# Substitutions in a nanobody directed at LacR

The target is the lactose PTS family porter repressor LacR from Centipeda periodontii.

Target sequence: MYQQASLTYGKGIINLTRFAFPLFRQFVIIRCDEPIGNDIQSLKLIFFNGQGIWISGNVNDEKWFSSEFLFLLRKIYRILKQNRQFRSENCIPLLYYDPEGICVNSFIDEEATLWTLYNASKSRKYKVFSFSKPMDVYDVWSDKIIGEGIKQVKISIDAGEVTCLKLQGEE

Starting nanobody (VHH), numbered sequentially along the chain: QVQLQESGGGLVQPGGSLRLSCAASGSVSNILGMGWYRQAPGKQREPVAISIRRINTIYAEPVKGRFTISRDNAQNKVYLQMNSLKPEDTAVYYCWLKRSGSGPGSWGQGTQVTVSS

Structure prediction before any mutation:
């Protein structure tokens, strides 16, 4: 079953159905003949919600998609596929919610905790998160180790941008 | 199936304090997270204080420093100590519990907190 959905930036940044029914795999269909096919912000919000992406048609056809859109689409698609936490039913929408700053969704499995982060404001923001036990923190979005065995992490995100952290540690 | 019952809400003046309690009953094993959400009239339900395994409690920015969550795992209870209450804290407060692998989690019926002079 194919289902096309889009999200708009604003107070409704969460796809509640995706989080309420995580066993029903929701996919956003990317089509070459739809305006969403070049909507960078909607693509970031799809990622923030950990939604599946179904690619229809020739998404590599540059006459339909900008280079920027294709680069982001390939990055997001790869991250969604390579990180099994997005497929876990143990997901928590808005683990942290600041409507004037950074918002966080959490996806948890036995291997790791995955955070998707979004800056809902119009300016660069940062937030420090603390851990009760030492954690290894990997920035999935920029492919960098932030720290190993650390007890806090400082995250800085530009306006309207997303990132993704993988947290691993002893129980 | 988990059932949650909140208590401790009420009417309080600005600057006052309340302590909310949530008792969990039923199948309460393998808890992934517990906490409190709130919903003011005409607004979306929002997190207040969430405790998840291996991560320090995360407080919503407007309540940081004023609210404290605590847990009694032996009695399957979670508490929310609310100090320095403000009129904008007026809402229905919901207890929330998520067990690993059991769907979206469980909600209580809510308890009203009203802060007015």
């Amino acid at each position: 079953m194919y289902q096309q959905a889009s999200l708009t930036y604003g107070k409704g940044i969460i796809n509640l159905t995706r989080f309420a029914f995580p066993l029903f795999r929701q996919f956003v269909i990317i089509r070459c003949d739809e305006p969403i096919g070049n909507d960078i912000q909607s693509l970031k919000l799809i990622f923030f919600n950990g939604q599946g992406i179904w690619i229809s048609g020739n998404v590599n056809d540059e006459k339909w998609f900008s280079s920027e859109f294709l680069f982001l689409l390939r990055k997001i698609y790869r991250i969604l596929k390579q990180n099994r936490q997005f497929r876990s039913e143990n997901c928590i929408p808005l683990l942290y919610y600041d409507p004037e700053g950074i918002c966080v969704n959490s996806f948890i499995d036995e291997e790791a905790t995955l955070w998707t982060l979004y800056n809902a404001s119009k300016s660069r923001k940062y937030k420090v998160f603390s851990f009760s036990k030492p954690m290894d923190v990997y920035d999935v979005w920029s492919d960098k180790i932030i720290g190993e065995g650390i007890k806090q992490v400082k995250i800085s995100i530009d306006a309207g941008e997303v990132t993704c952290l993988k947290l691993q540690g002893e129980e | 199936q988990v059932q949650l019952q909140e208590s401790g809400g009420g009417l309080v003046q600005p600057g006052g304090s309340l302590r909310l309690s949530c008792a969990a009953s039923g199948s309460v094993s393998n808890i992934l997270g517990m906490g409190w959400y709130r919903q003011a009239p005409g607004k979306q339900r929002e997190p207040v204080a969430i405790s998840i395994r291996r991560i320090n409690t995360i407080y919503a920015e407007p309540v940081k420093g004023r609210f404290t969550i605590s847990r009694d795992n032996a009695q399957n209870k979670v508490y929310l100590q609310m100090n320095s209450l403000k009129p904008e804290d007026t809402a229905v407060y919901y207890c929330w519990l998520k067990r690993s692998g059991s769907g979206p989690g469980s909600w209580g019926q809510g308890t009203q907190v009203t802060v007015s002079s």

All structures and binding outcomes described here are computed predictions, and none has been measured.

(1) The first variant has valine in place of Ile52, a CDR2 residue that rests against the target's Ile92 and Leu95. Next to the starting design, it is predicted to bind better, and it becomes the incumbent. Valine keeps both contacts, while the binder's Arg53 gains a salt bridge to target Glu171 and its Arg54 settles against target Met135. A shorter hydrophobic side chain may let the loop seat more favorably.

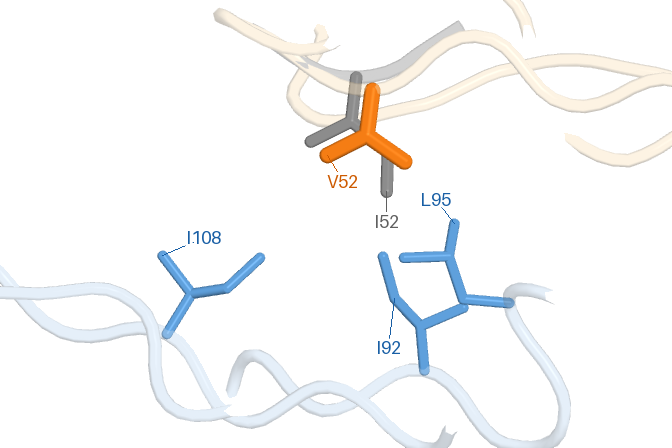
Valine in place of Ile52 beside target Ile92, Leu95 and Ile108, with the old side chain gray, the new one orange and target residues blue. The close-ups each come from a single predicted structure, whose polar contacts are dashed; the discussion ignores those that don't recur across predictions.

(2) Valine is put in place of Met34, a CDR1 residue with no lasting target contact. Predicted binding stays about level, and the incumbent is retained. Valine makes no steady contact either. Elsewhere, the binder's Ser100 hydrogen bonds to target Asn90 and its Pro104 meets target Ala20, but the Arg53 salt bridge is lost, so the changes may cancel.

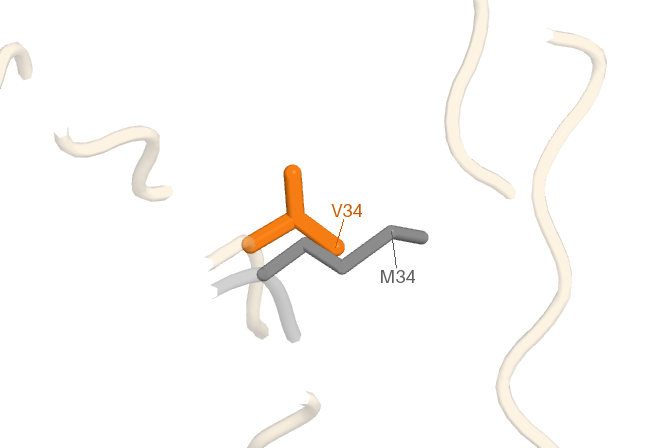
Valine in place of Met34, with no target residue near enough to draw.

(3) This variant has tryptophan in place of Ile50 and tyrosine in place of Arg53, both in CDR2. Ile50 lies against target Leu95, and Arg53 pairs with target Glu171. Per the model, the substitutions probably impair recognition severely, and they are dropped. The variant cannot be placed reliably on the target. Crowding by the large indole ring and loss of the salt bridge are both plausible causes.

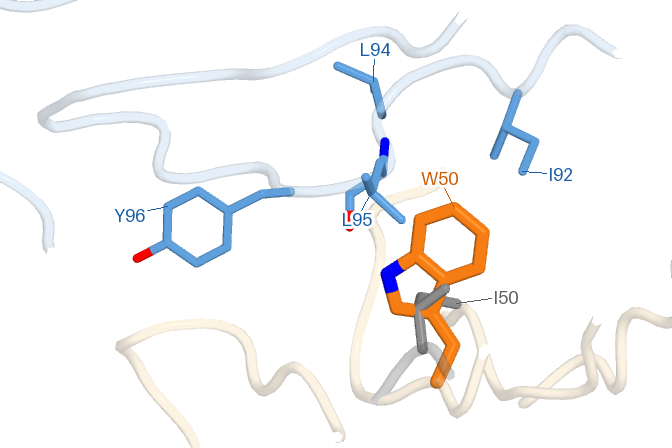
Tryptophan in place of Ile50, overlaid on the earlier design's pose near target Ile92, Leu94, Leu95 and Tyr96.

(4) Alanine stands in place of Gly33 in CDR1, and glycine in place of Pro104 in CDR3. Gly33 has no steady partner, and Pro104 only grazes target Ala20. With both substitutions, the modelled binder appears to bind more tightly and becomes the incumbent. Ala33 brushes target Ile92, and Gly104 brushes target Phe19, Ala20 and Pro22. The binder's Gln44 now lies against target Ile14 and hydrogen bonds to its backbone, and binder Ser100 bonds to target Asn90. Its Arg54 leaves target Met135, and its Asn56 loses a bond to the backbone of target Ser132. Removing proline may let CDR3 adjust, but neither substitution can be credited alone.

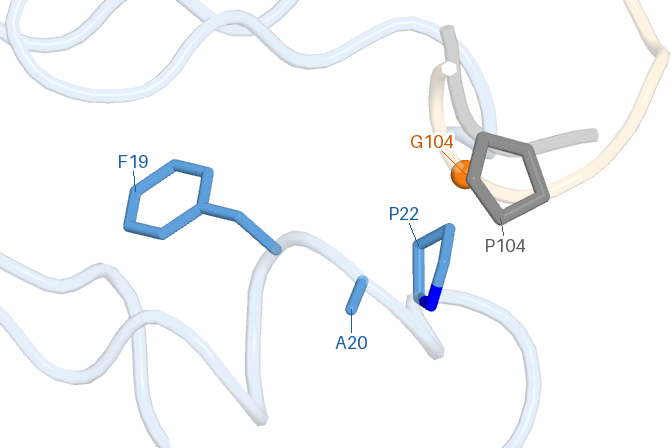
Glycine in place of Pro104, near target Phe19, Ala20 and Pro22.

(5) Threonine is put in place of Gly103, a CDR3 residue in faint contact with target Pro22 and Glu89. The prediction classes this substitution as affinity-reducing, and the incumbent stands. Threonine keeps those light contacts and adds one with target Ala20, while the binder's Lys98 gains a hydrogen bond to the Glu89 backbone. The contacts do not explain the loss.

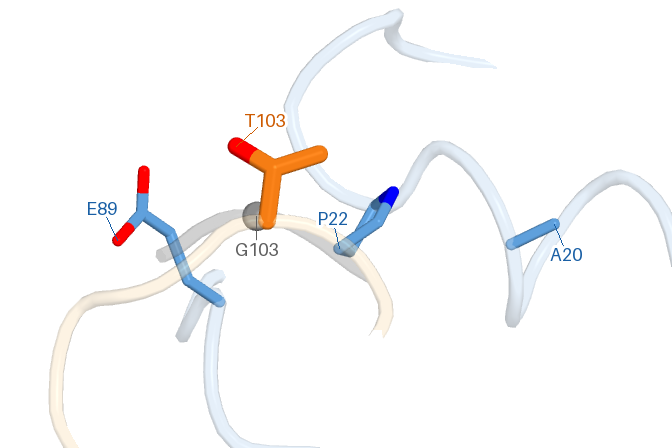
Threonine in place of Gly103, near target Ala20, Pro22 and Glu89.

(6) This variant carries valine in place of Leu32 in CDR1 and isoleucine in place of Ser100 in CDR3. Leu32 leans on target Asn90 and Ile108, and Ser100 hydrogen bonds to the same asparagine. The variant greatly underperforms the incumbent in predicted binding and is set aside. No dependable binding geometry emerges. Valine has less reach than leucine and isoleucine has no hydroxyl, so either could loosen the hold around Asn90.

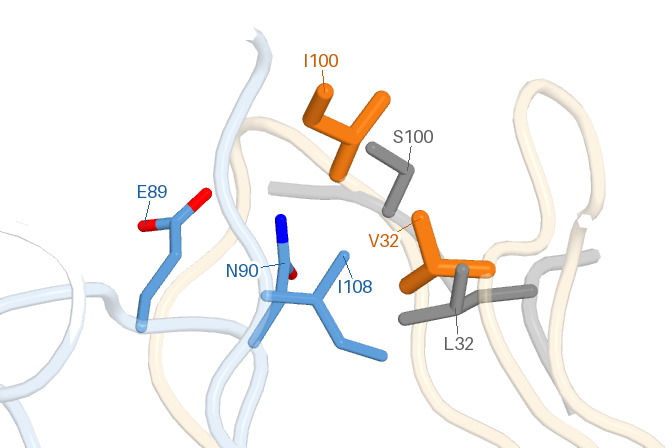
Valine in place of Leu32 and isoleucine in place of Ser100, near target Glu89, Asn90 and Ile108.

(7) Glycine goes in place of Arg54 in CDR2, while CDR3 takes threonine in place of Ser100, arginine in place of Gly103 and aspartate in place of Gly104. Arg54 hydrogen bonds to target Ser132 and the Glu171 backbone, Ser100 bonds to target Asn90, and the two glycines between them skim target Phe19, Ala20, Pro22 and Glu89. Next to the incumbent, the variant is predicted to bind far worse, and it is discarded. Its position on the target is uncertain. Disturbed hydrogen bonds or new charged bulk in CDR3 could be responsible.

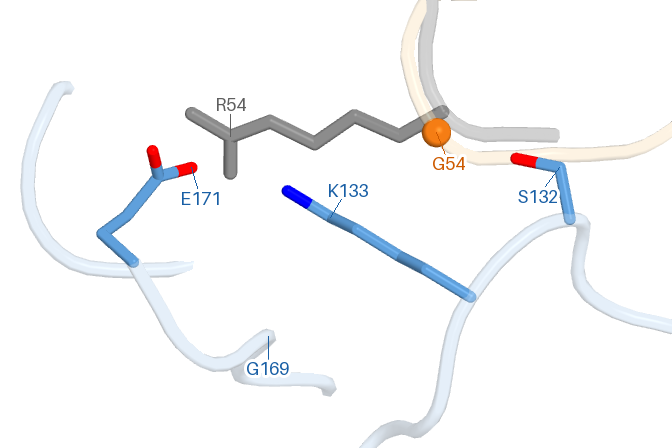
Glycine in place of Arg54, near target Ser132, Lys133, Gly169 and Glu171.

(8) This variant has threonine in place of Ser29 in CDR1, glycine in place of Asn56 and proline in place of Thr57 in CDR2, and threonine in place of Gly103 in CDR3. Ser29 and Thr57 have no steady partners, Asn56 rests on target Ser130, and Gly103 grazes target Pro22 and Glu89. When these substitutions are made, predicted binding rises sharply, giving a new incumbent. Thr29 remains without a partner, Gly56 and Pro57 brush target Ser132, and Thr103 sits against target Ala20. The binder also shifts: its Ile55 forms a backbone-to-backbone hydrogen bond with target Ser132, its Val52 meets target Leu95, its Gln44 moves from target Ile14 to Tyr9, and its Tyr37 loses a bond to the backbone of target Pro93. The glycine and proline may reshape CDR2 for backbone pairing. Since Thr103 alone is unfavorable in variant 5, the gain probably depends on its companions, though none is isolated.

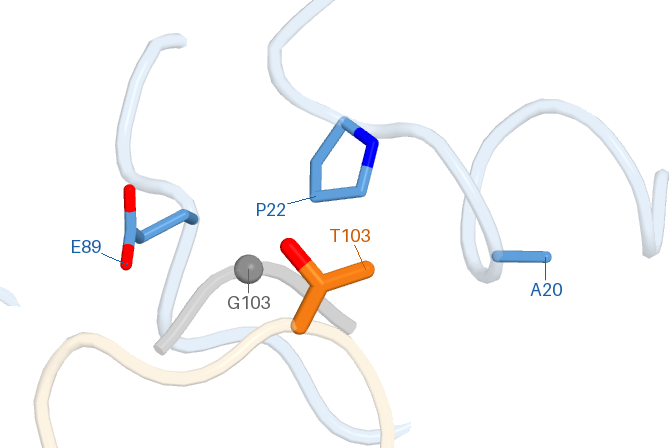
Threonine in place of Gly103, with target Ala20, Pro22 and Glu89 alongside.

(9) Glycine is put in place of Arg54 in CDR2, and asparagine in place of Gly101 in CDR3. Arg54 now forms a salt bridge with target Glu171 and bonds to the backbone of target Glu110, while the Gly101 backbone bonds to target Asn90. Per the model, the pair probably impairs recognition, and it is not kept. Gly54 merely skims target Lys133 and Met135, whereas Asn101 keeps the backbone bond and adds another to Asn90. The binder's Ile55 and Lys98 gain bonds to target Ser132 and Glu89 respectively, though Ile55 leaves target Leu167. Losing a positive charge beside acidic residues may outweigh the gains, or asparagine may itself strain CDR3.

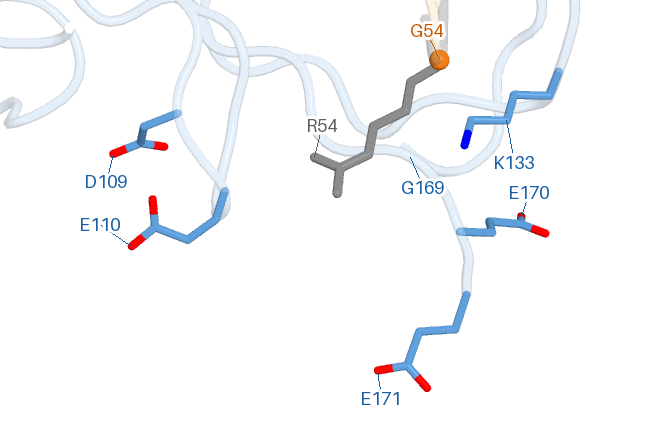
Glycine in place of Arg54, near target Asp109, Glu110, Lys133, Glu170 and Glu171.

(10) Arginine stands in place of Ile55, the CDR2 residue that pairs backbones with target Ser132 and nestles against target Met135 and Leu167. With this substitution, the modelled binder appears to bind much less tightly, so isoleucine stays. No reliable complex is obtained. A long, charged side chain is probably ill suited to these nonpolar neighbors.

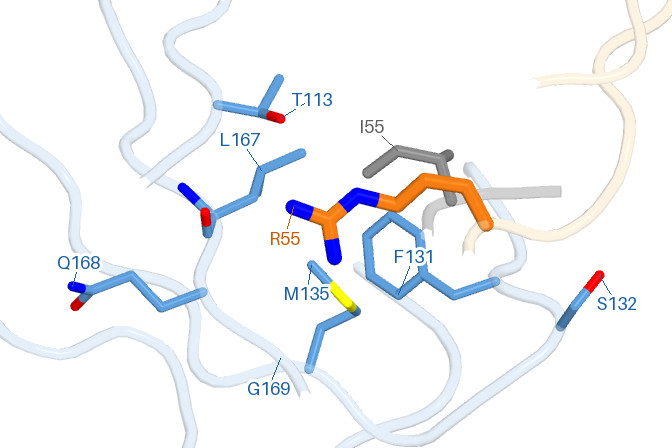
Arginine in place of Ile55, overlaid on the earlier design's pose near target Phe131, Ser132, Met135 and Leu167.

(11) Methionine goes in place of Pro57, a CDR2 residue in slight contact with target Ser132. The prediction marks it as strongly affinity-reducing, and proline is retained. The variant finds no well-defined position on the target. Because proline touches so little, its value more likely lies in shaping the loop around Gly56.

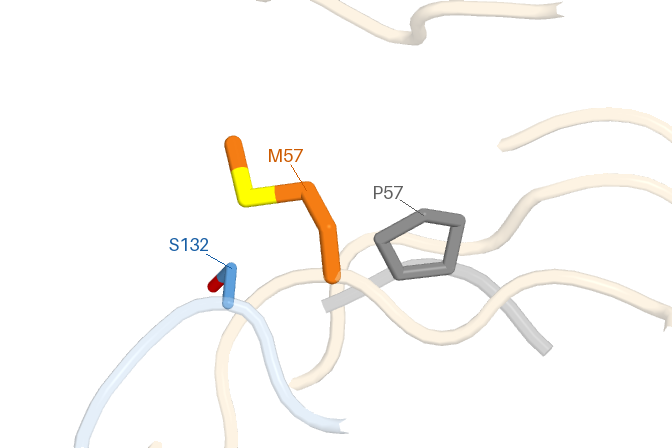
Methionine in place of Pro57, beside target Ser132.

(12) Valine is again put in place of Met34 in CDR1, which still has no lasting target contact. The binder carrying it outperforms the incumbent in predicted binding and succeeds it. Valine gains no partner, so contacts do not account for the improvement. Given the neutral result of variant 2, an indirect effect that depends on the intervening substitutions seems likely.

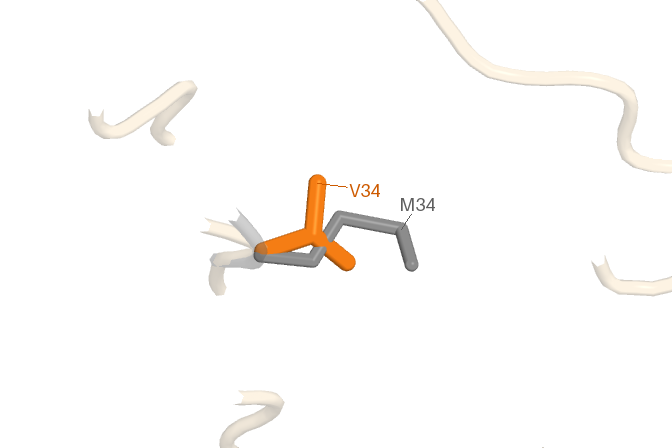
Valine in place of Met34, with no target residue close enough to appear.

(13) This variant has aspartate in place of Leu32 in CDR1 and leucine in place of Ile50 in CDR2. Leu32 contacts target Asn90 and Ile108, and Ile50 contacts target Leu95. Next to the incumbent, it is expected to bind far worse, and it is rejected. Its placement is unresolved. A negative charge beside Ile108 is a plausible cause, although altered branching at binder position 50 may also matter.

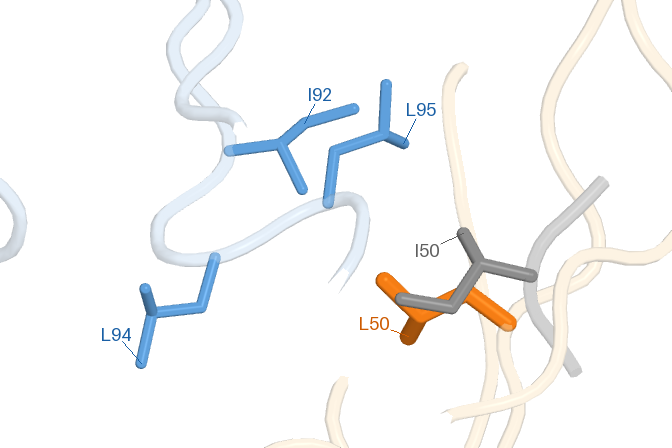
Leucine in place of Ile50, near target Ile92, Leu94 and Leu95.

(14) Alanine is put in place of Arg99, a CDR3 residue that only brushes target Asn90. When this substitution is made, computed binding goes down, so arginine remains. Alanine keeps the faint contact, while the binder's Leu32 parts from target Ile108 and its Ile55 meets target Trp115. Arginine may help position the neighboring loops despite touching the target so lightly.

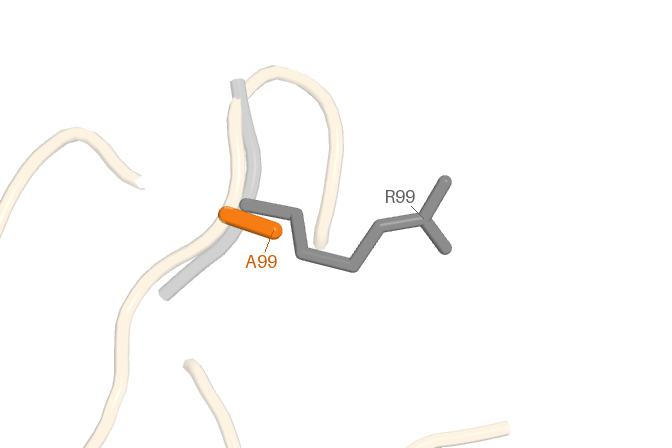
Alanine in place of Arg99, with no target residue near enough to draw.

(15) Leucine goes in place of Gly101, the CDR3 residue whose backbone hydrogen bonds to target Asn90. Per the model, this probably impairs recognition greatly, and glycine is kept. The bond survives, so the contacts leave the loss unexplained. The loop may need glycine's small size or backbone freedom, which would also fit the result with asparagine in variant 9.

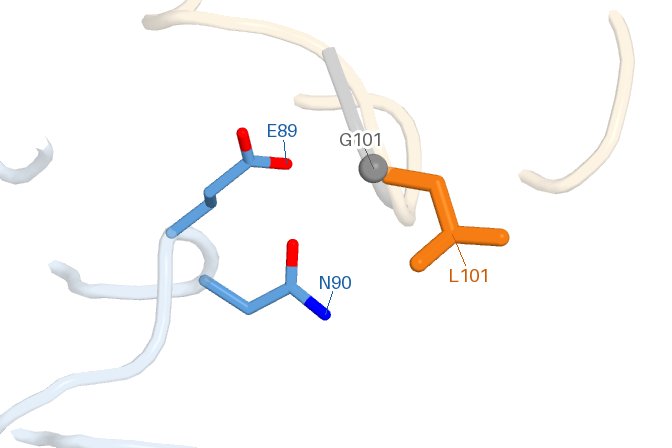
Leucine in place of Gly101, near target Glu89 and Asn90.

(16) CDR2 takes threonine in place of Val52 and serine in place of Gly56. Val52 rests on target Ile92, and Gly56 grazes target Ser132. With these substitutions, the modelled binder appears to bind far less tightly, and the incumbent stands. No trustworthy arrangement of the complex is found. Threonine brings a hydroxyl to a hydrophobic contact, and serine may restrict the turn before Pro57, but their effects cannot be separated.

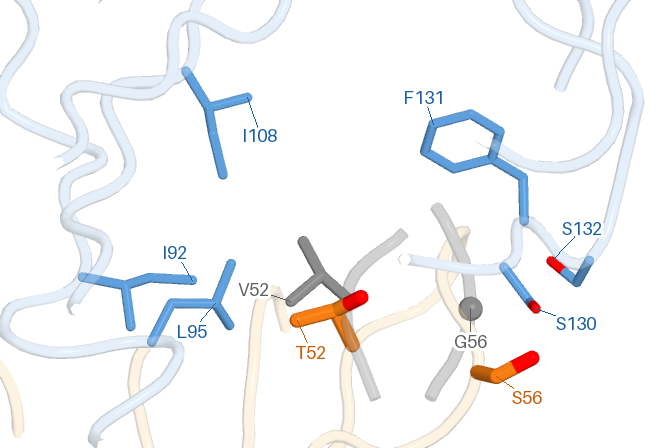
Threonine in place of Val52 and serine in place of Gly56, near target Ile92, Leu95, Ser130 and Ser132.

The best design overall is variant 12, which is predicted to bind far better than the start and has a confidently modelled interface. Its retained substitutions are Thr29, Ala33, Val34, Val52, Gly56, Pro57, Thr103 and Gly104.

Final sequence: QVQLQESGGGLVQPGGSLRLSCAASGSVTNILAVGWYRQAPGKQREPVAISVRRIGPIYAEPVKGRFTISRDNAQNKVYLQMNSLKPEDTAVYYCWLKRSGSTGGSWGQGTQVTVSS

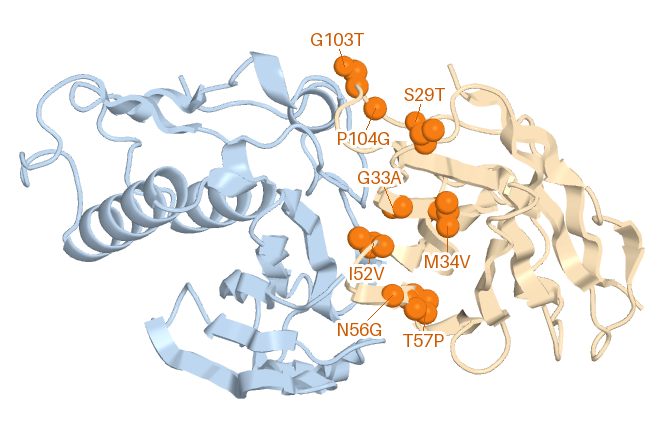
The whole final complex, with the target pale blue, the binder pale orange and side chains that differ from the start as orange spheres.

The predictions favor a hydrophobic center, with binder Ile50 and Ile58 on target Leu95, binder Val52 and Trp96 on target Ile92, and binder Leu32 on target Ile108. Around it, binder Ser100 and Gly101 hydrogen bond to target Asn90, and binder Lys98 to the backbone of target Glu89. Complementary charges pair binder Arg54 with target Glu171 and binder Glu61 with target Lys127, while framework Gln44 and Arg45 engage target Tyr9 and framework Pro47 meets target Tyr97. Several of these positions are never varied, so their roles rest on the modelled structure alone.

In the binder's loops, the predictions prefer a nonpolar residue at 55, whose backbone pairs with target Ser132, followed by glycine and proline, along with arginine at 99 and glycine at 101. They disfavor arginine at 55, methionine at 57, alanine at 99 and bulk at 101. Less certainly, because the evidence comes from combined substitutions, they also disfavor shortening or charging Leu32, reshaping Ile50, making Val52 polar, removing the charge of Arg54 and enlarging Ser100.